# Reading a minibinder's interface with YxaF

The target is the YxaF protein from Jannaschia: MSETQDPPPRSLTTPEKLIAAASQLFRVRGYAGTGIAEILKAAGVPKGSLYHHFPGGKEDLALACADVGGKVMLRMLDRAMADAETLEEALDVFAAGMERAFARHGDWRGCPVTSTLIDGGGPPKFAERARSIFADWEAAFADHYARLGASDPAALARASLTVVQGAWAQARAHDDAARMRDVAPILKALARNEMGRPKAPRIRSLP

The starting minibinder, 81 residues long: MDDDILLMISFLNEDGTTFSLDIFDGDNIVTFTVELDEDGRFTVRAEDDDDPDSLNNSDYPSLLLEAIQIMANILEALRNR

Predicted starting complex, target first:
Amino acid sequence: MSETQDPPPRSLTTPEKLIAAASQLFRVRGYAGTGIAEILKAAGVPKGSLYHHFPGGKEDLALACADVGGKVMLRMLDRAMADAETLEEALDVFAAGMERAFARHGDWRGCPVTSTLIDGGGPPKFAERARSIFADWEAAFADHYARLGASDPAALARASLTVVQGAWAQARAHDDAARMRDVAPILKALARNEMGRPKAPRIRSLP
Amino acid sequence: MDDDILLMISFLNEDGTTFSLDIFDGDNIVTFTVELDEDGRFTVRAEDDDDPDSLNNSDYPSLLLEAIQIMANILEALRNR
């Protein structure tokens, strides 16, 4: 019998500590307003470790922070929609999940990617990375919508990102997580115009 | 394989004495609320058990303590403005 001890309790690696500290500081102060020394002190890591793990310095670290936020959103999205059997169910579960996430975190009041890469005062290449992450989110939405029978999954996915960003702005302005629930009726209405009508399909748009 | 720990932390009030901590470890999500009292001690509460998939995992005490130290350091940095 091999005594397989439980694995030791997990510890954060140096890059994980840097990402955790920088993510919060960037959200509070913006990218431009956050200093490297501040991040190192908050992370509790040696002065030389930033450039060892992130050769481009603060810029590489911010990109990594946004990548983490992007992955977290993908995991939350996939979990919300994986078991849905209808498009209407998927939209309801997603909106409820967004409401819960907003309410649970309090100060988490917006898109982690937008706050770091768009609104933070950083260089133009940040917008390029944000577009890439949003494209990943759009692809994930579209895959679920295609599985669930949407007639134009890509268009509904694009609308979903737009509506979620607007709902975040409204929820923040009103300090009210219930405003995140508005995503569901809006997206359902858009989906009905593409697939839910009982009669002949409509022409979605003319060029 | 993408098995790194993902951590999201957010202040729940303006003075930063209450914050949330989400730990994403593979398929596990563990969420804590942390409150710093006036003596500098902290109280940790697991989030509501509405989601059984968000159950606590005994592997997280070290991650939680490290995350709390990071947040305490952030609060000190923000105070120095």
């Amino acid at each position: 019998m091999s005594e397989t001890q439980d694995p030791p309790p997990r510890s954060l690696t140096t890059p994980e500590k840097l990402i955790a500290a920088a993510s919060q500081l960037f959200r509070v102060r913006g990218y431009a307003g956050t200093g490297i020394a501040e991040i190192l002190k908050a992370a509790g890591v040696p002065k030389g470790s930033l450039y060892h793990h992130f050769p481009g310095g603060k810029e590489d670290l911010a990109l990594a922070c946004a990548d983490v936020g992007g992955k977290v959103m993908l995991r939350m999205l996939d979990r919300a929609m994986a078991d849905a059997e209808t498009l209407e169910e998927a939209l309801d579960v997603f909106a409820a999940g967004m409401e819960r996430a907003f309410a649970r975190h309090g100060d988490w009041r917006g898109c982690p990617v937008t706050s770091t890469l768009i609104d933070g005062g950083g260089p133009p290449k940040f917008a390029e990375r944000a577009r890439s992450i949003f494209a990943d989110w759009e692809a994930a939405f579209a895959d679920h919508y295609a599985r669930l029978g949407a007639s134009d999954p890509a268009a509904l996915a694009r609308a979903s990102l737009t509506v979620v960003q607007g709902a975040w702005a409204q929820a923040r302005a009103h300090d009210d997580a219930a405003r995140m629930r508005d995503v569901a009726p809006i997206l359902k209405a858009l989906a009905r115009n593409e697939m839910g009508r009982p009669k002949a399909p409509r022409i979605r748009s003319l060029p | 394989m993408d098995d790194d720990i993902l951590l999201m932390i957010s202040f729940l009030n303006e003075d930063g004495t209450t914050f949330s901590l989400d730990i994403f470890d593979g398929d596990n999500i563990v969420t804590f609320t942390v409150e710093l009292d006036e003596d500098g001690r902290f109280t940790v509460r697991a989030e509501d058990d509405d989601d059984p998939d968000s159950l606590n995992n005994s592997d997280y005490p070290s991650l939680l303590l490290e995350a709390i130290q990071i947040m305490a350091n952030i609060l000190e940095a923000l105070r120095n403005r």

The site lies mostly on target helices. The binder's helix runs past target L12, K17, A21, Q24, R29 and A42, while its strands reach V68, V72 and M76. Every structure and binding effect here is computed rather than measured.

Each design is compared with the parent sequence, the best so far. Mutations are to the binder, and they carry forward only where stated.

## A77I

Does A77I make the binder–target association less stable?

Prediction: No, it becomes more stable. On the binder's helix, alanine offers only a backbone hydrogen bond to target R29. Isoleucine instead packs against E38, K41 and A42, so its greasy bulk probably fills unused space. A77I joins the parent sequence.

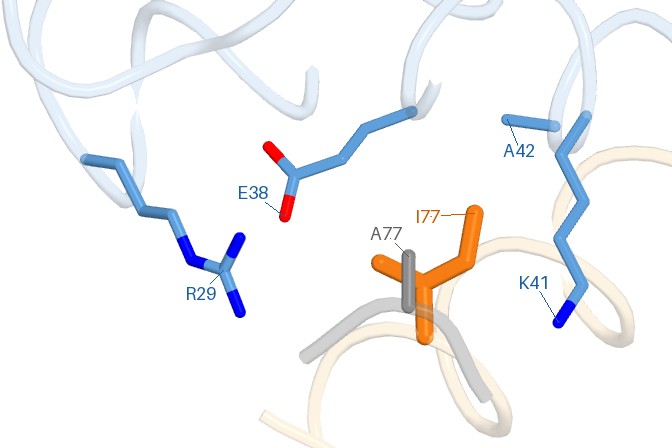
A77I, with the old side chain gray, the new one orange, and target R29, E38, K41 and A42 blue. Only one of the repeated predictions is pictured each time, with dashes for its possible hydrogen bonds; only those that persist from model to model count as bonds in the text.

## L12Q

What would you expect L12Q to do to binding strength, if anything?

Prediction: Probably nothing. The binder's loop leucine rests on target R104, while glutamine only grazes R104 and G106. That packing seems to contribute little.

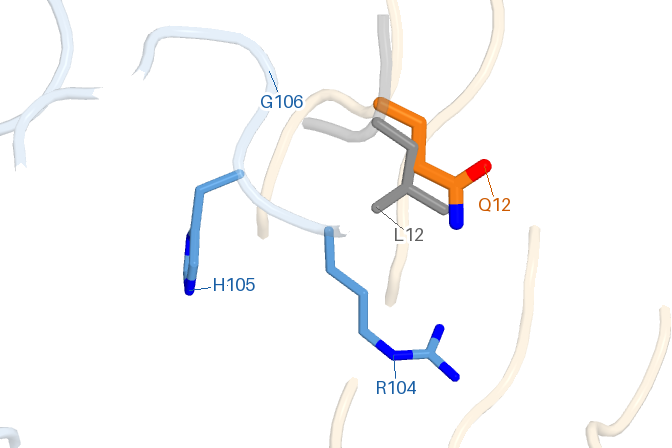
L12Q beside target R104, H105 and G106.

## L12D and N73F

Weaker or stronger: the binder with L12D and N73F?

Prediction: Weaker. Aspartate hardly reaches target R104 and H105. On the helix, phenylalanine packs against target K41 and A42 but cannot make asparagine's hydrogen bonds to their backbone. That loss is a plausible cause, though neither mutation is tested alone.

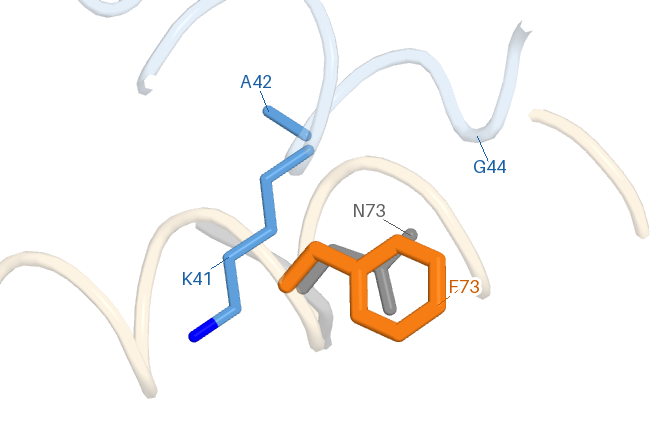
N73F beside target K41, A42 and G44.

## R81E

Does R81E make the association less stable?

Prediction: No, stability is about the same. The terminal arginine forms a salt bridge with target E38 and a hydrogen bond to the G33 backbone, but also crowds the like-charged R29. Glutamate makes no lasting contact, so attraction and repulsion may vanish together.

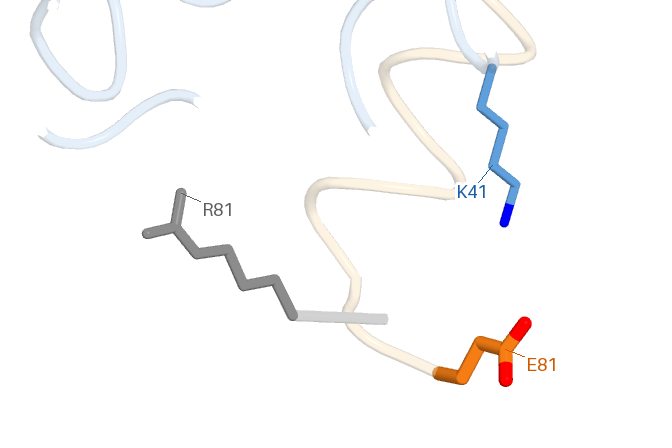
R81E near target K41, with the old binder overlaid on the new pose.

## I9K

What would you expect I9K to do to binding?

Prediction: Probably weaken it. Both residues pack on target Q24 and hydrogen-bond to it through their backbone, and lysine adds a backbone bond to D107. These contacts do not explain the loss, although binder L6 also slips off target K71 and R75.

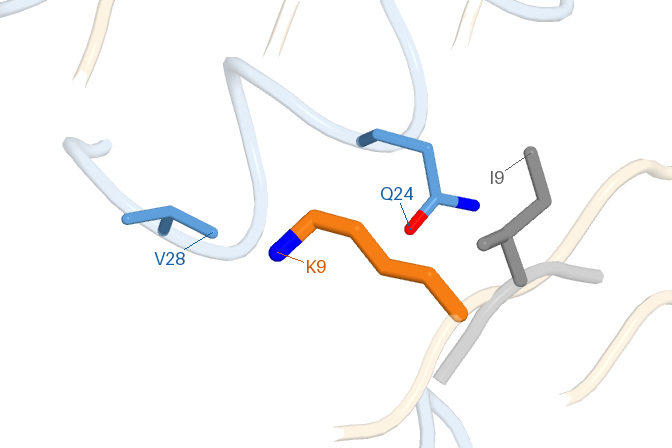
I9K near target Q24 and V28, with the old binder overlaid on the new pose.

## I70A

Weaker or stronger: the binder with I70A?

Prediction: Much weaker. From the binder's helix, isoleucine packs against target K17 and A21. Alanine reaches neither and merely brushes A42, probably leaving a hollow in the heart of the interface.

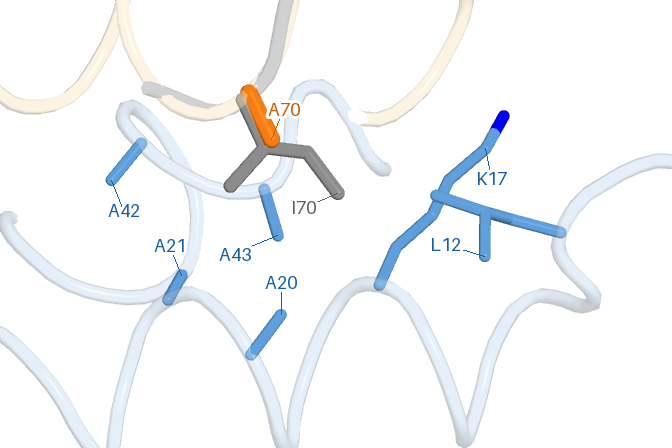
I70A among target L12, K17, A21 and A42.

## D3E

Does D3E make the association less stable?

Prediction: No, stability is about the same. In the binder's opening loop, aspartate only skims target R10, and the longer glutamate finds no steady partner. There is little to lose.

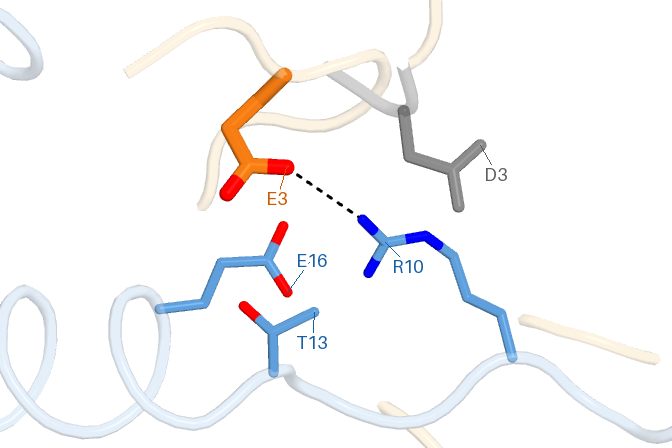
D3E near target R10, T13 and E16, with the old binder overlaid on the new pose.

## D3Y

What would you expect from D3Y?

Prediction: Probably no change in binding. Unlike aspartate, tyrosine packs against target E16, I19 and V68. Meanwhile, binder L6 loses target K71 and R75, so gains and losses may cancel.

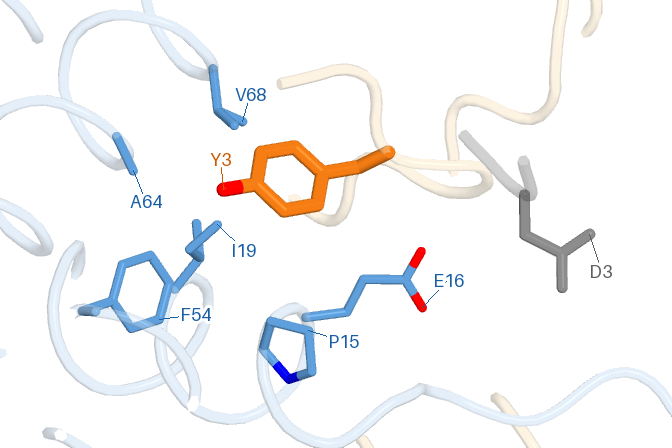
D3Y near target E16, I19 and V68, with the old binder overlaid on the new pose.

## I74Q

Weaker or stronger: the binder with I74Q?

Prediction: Weaker. This helix isoleucine packs on target Q24, L25 and A42. Glutamine keeps Q24 and hydrogen-bonds to the A21 backbone, but gives up the other two. One polar bond apparently cannot replace that hydrophobic fit.

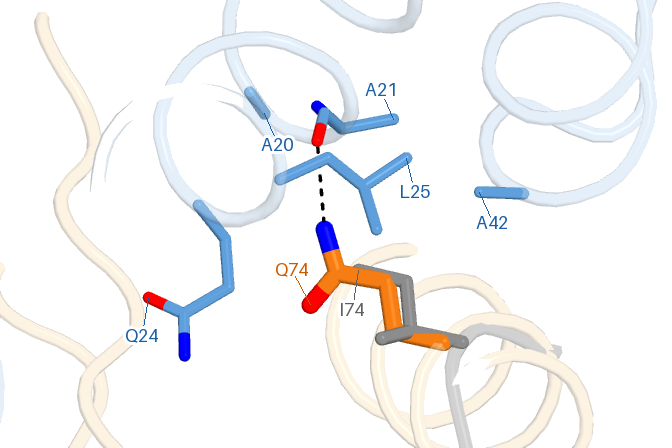
I74Q among target A21, Q24, L25 and A42.

## T31E

Does T31E make the association less stable?

Prediction: No, it becomes more stable. Threonine, on the binder's third strand, has no steady target contact. Glutamate forms a salt bridge with target R100 and packs on R104, while binder S20, D22 and F32 gain hydrogen bonds to R104 or H105. The longer side chain probably helps the sheet engage this patch. T31E joins the parent sequence.

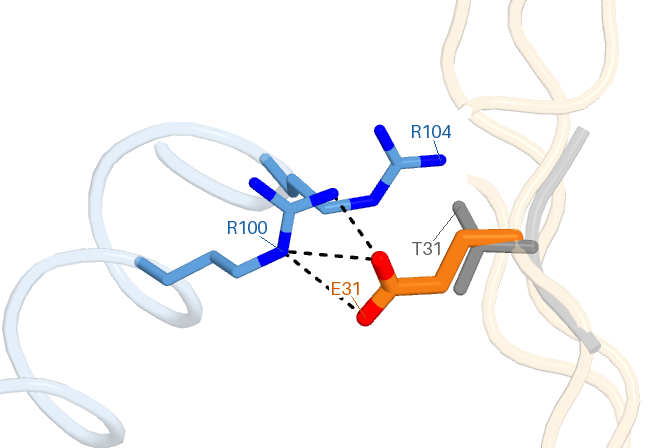
T31E beside target R100 and R104.

## I74L and L78H

What would you expect I74L and L78H to do together?

Prediction: Probably strengthen binding. Leucine at 74 keeps target Q24 and L25 and adds A42, which isoleucine misses in the current parent sequence. Further along the helix, histidine gives up leucine's packing on target V28, stays against R29, and hydrogen-bonds to Q24 and R29. Either change could account for the gain, and both join the parent sequence.

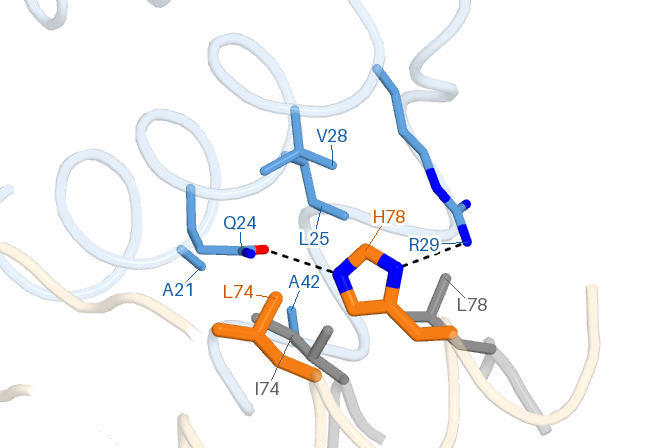
I74L and L78H among target Q24, L25, V28, R29 and A42.

## L6R and E66L

Weaker or stronger: the binder with L6R and E66L?

Prediction: Weaker. On the first strand, arginine keeps leucine's contact with target V68 but loses V72. On the helix, leucine still packs on target S11 and L12, but lacks glutamate's salt bridge to K17 and hydrogen bond to the L12 backbone. Charge arrives at a greasy patch and leaves a polar one, and either could be costly.

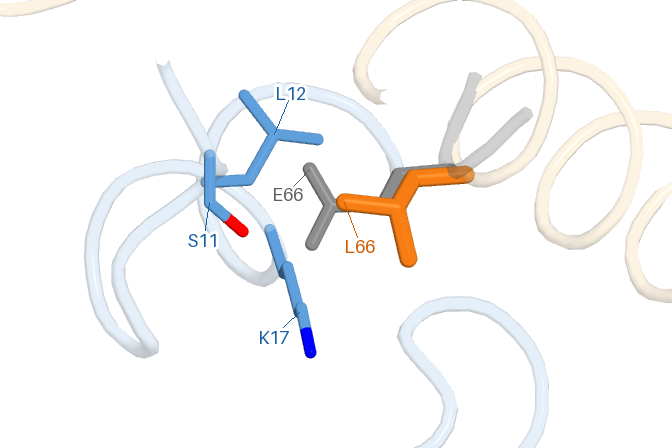
E66L beside target S11, L12 and K17.

## D50E

Does D50E make the association less stable?

Prediction: No, stability is about the same. Neither acid at this loop position holds a target contact, so the extra carbon has little to act on.

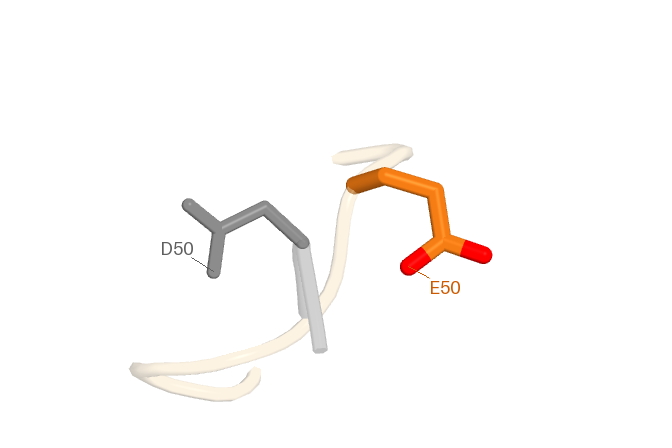
D50E, with the old binder overlaid on the new pose and no target residue close enough to draw.

## L12I

What would you expect L12I to do to binding?

Prediction: Probably nothing. Isoleucine trades leucine's packing on target R104 for a light touch on A103 and R104. As with glutamine, loosening this contact seems harmless.

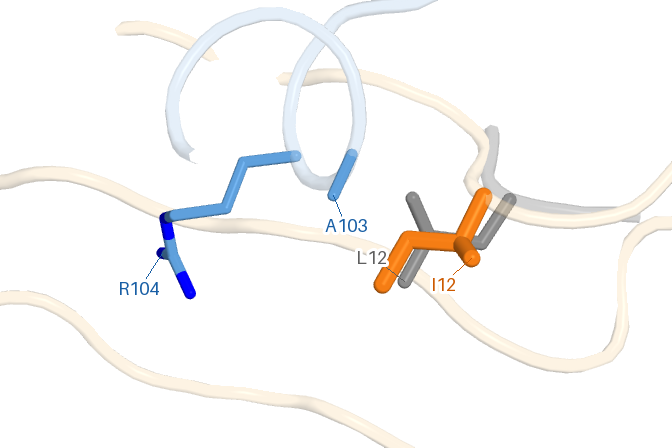
L12I beside target A103 and R104.

## D4Q

Weaker or stronger: the binder with D4Q?

Prediction: Neither. The loop aspartate sits near the like-charged target E16, whereas neutral glutamine packs against it. The repulsion may be mild to begin with, perhaps screened by water.

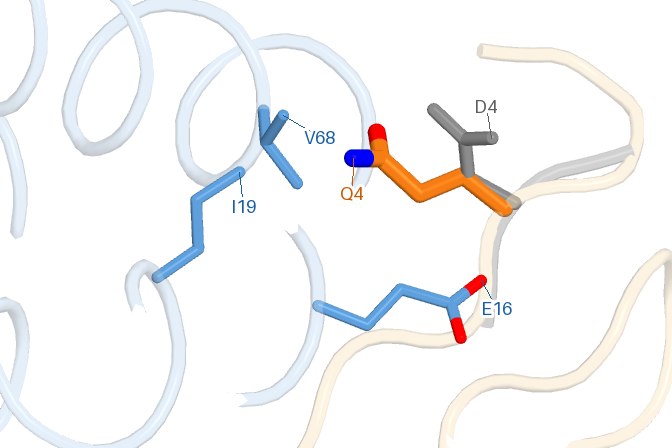
D4Q near target E16, I19 and V68.

## E31Y

Does E31Y make the association less stable?

Prediction: No, stability is about the same. Tyrosine loses glutamate's salt bridge to target R100 but still packs on R104. Both outreach the original threonine, which suggests that reach matters more here than charge.

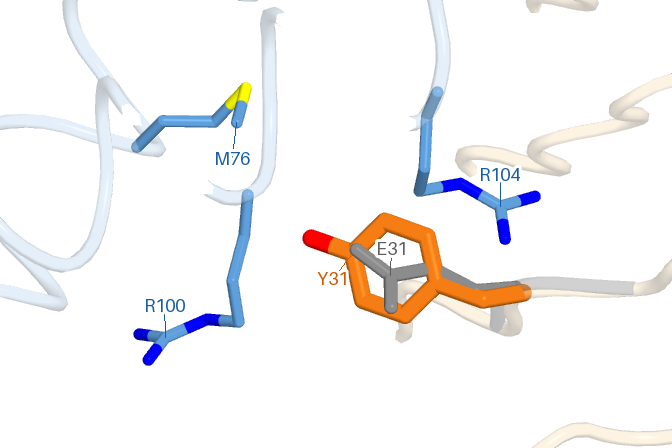
E31Y among target M76, R100 and R104.

## L63I

What would you expect L63I to do to binding?

Prediction: Probably nothing. Both helix residues pack on target R10, S11 and L12, so this loop seems to accept either branching pattern.

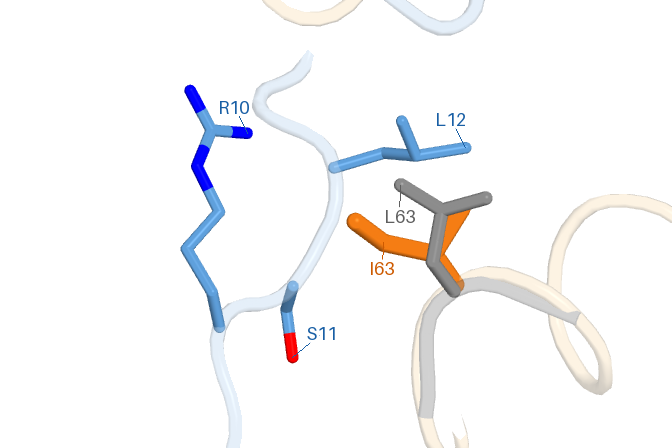
L63I beside target R10, S11 and L12.

## What this target wants

The best design carries T31E, I74L, A77I and L78H, and is predicted to bind far more strongly than the starting binder.

Its sequence: MDDDILLMISFLNEDGTTFSLDIFDGDNIVEFTVELDEDGRFTVRAEDDDDPDSLNNSDYPSLLLEAIQIMANLLEIHRNR

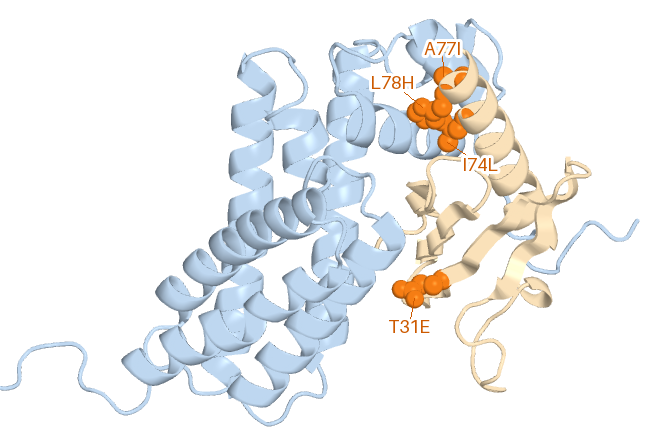
The final complex, with the target pale blue, the binder pale orange and the mutated side chains as orange spheres.

The predictions favor a row of sizeable hydrophobic side chains on the binder's helix: position 70 against target K17 and A21, 74 against Q24, L25 and A42, and 77 against E38, K41 and A42. On the sheet, they favor a residue at 31 long enough to reach target R104, whether glutamate or tyrosine.

The evidence is less direct for positions changed only in pairs. It supports keeping binder L6 on target V68 and V72, along with polar groups that have partners: binder E66 for target K17, N73 for the K41 and A42 backbone, and H78 for Q24 and R29.

Binder positions 3, 4, 12, 50, 63 and 81 tolerate the single mutations tried, without predicted gain. The changes to avoid, by these predictions, are glutamine at 74, lysine at 9 and, above all, shrinking I70 to alanine.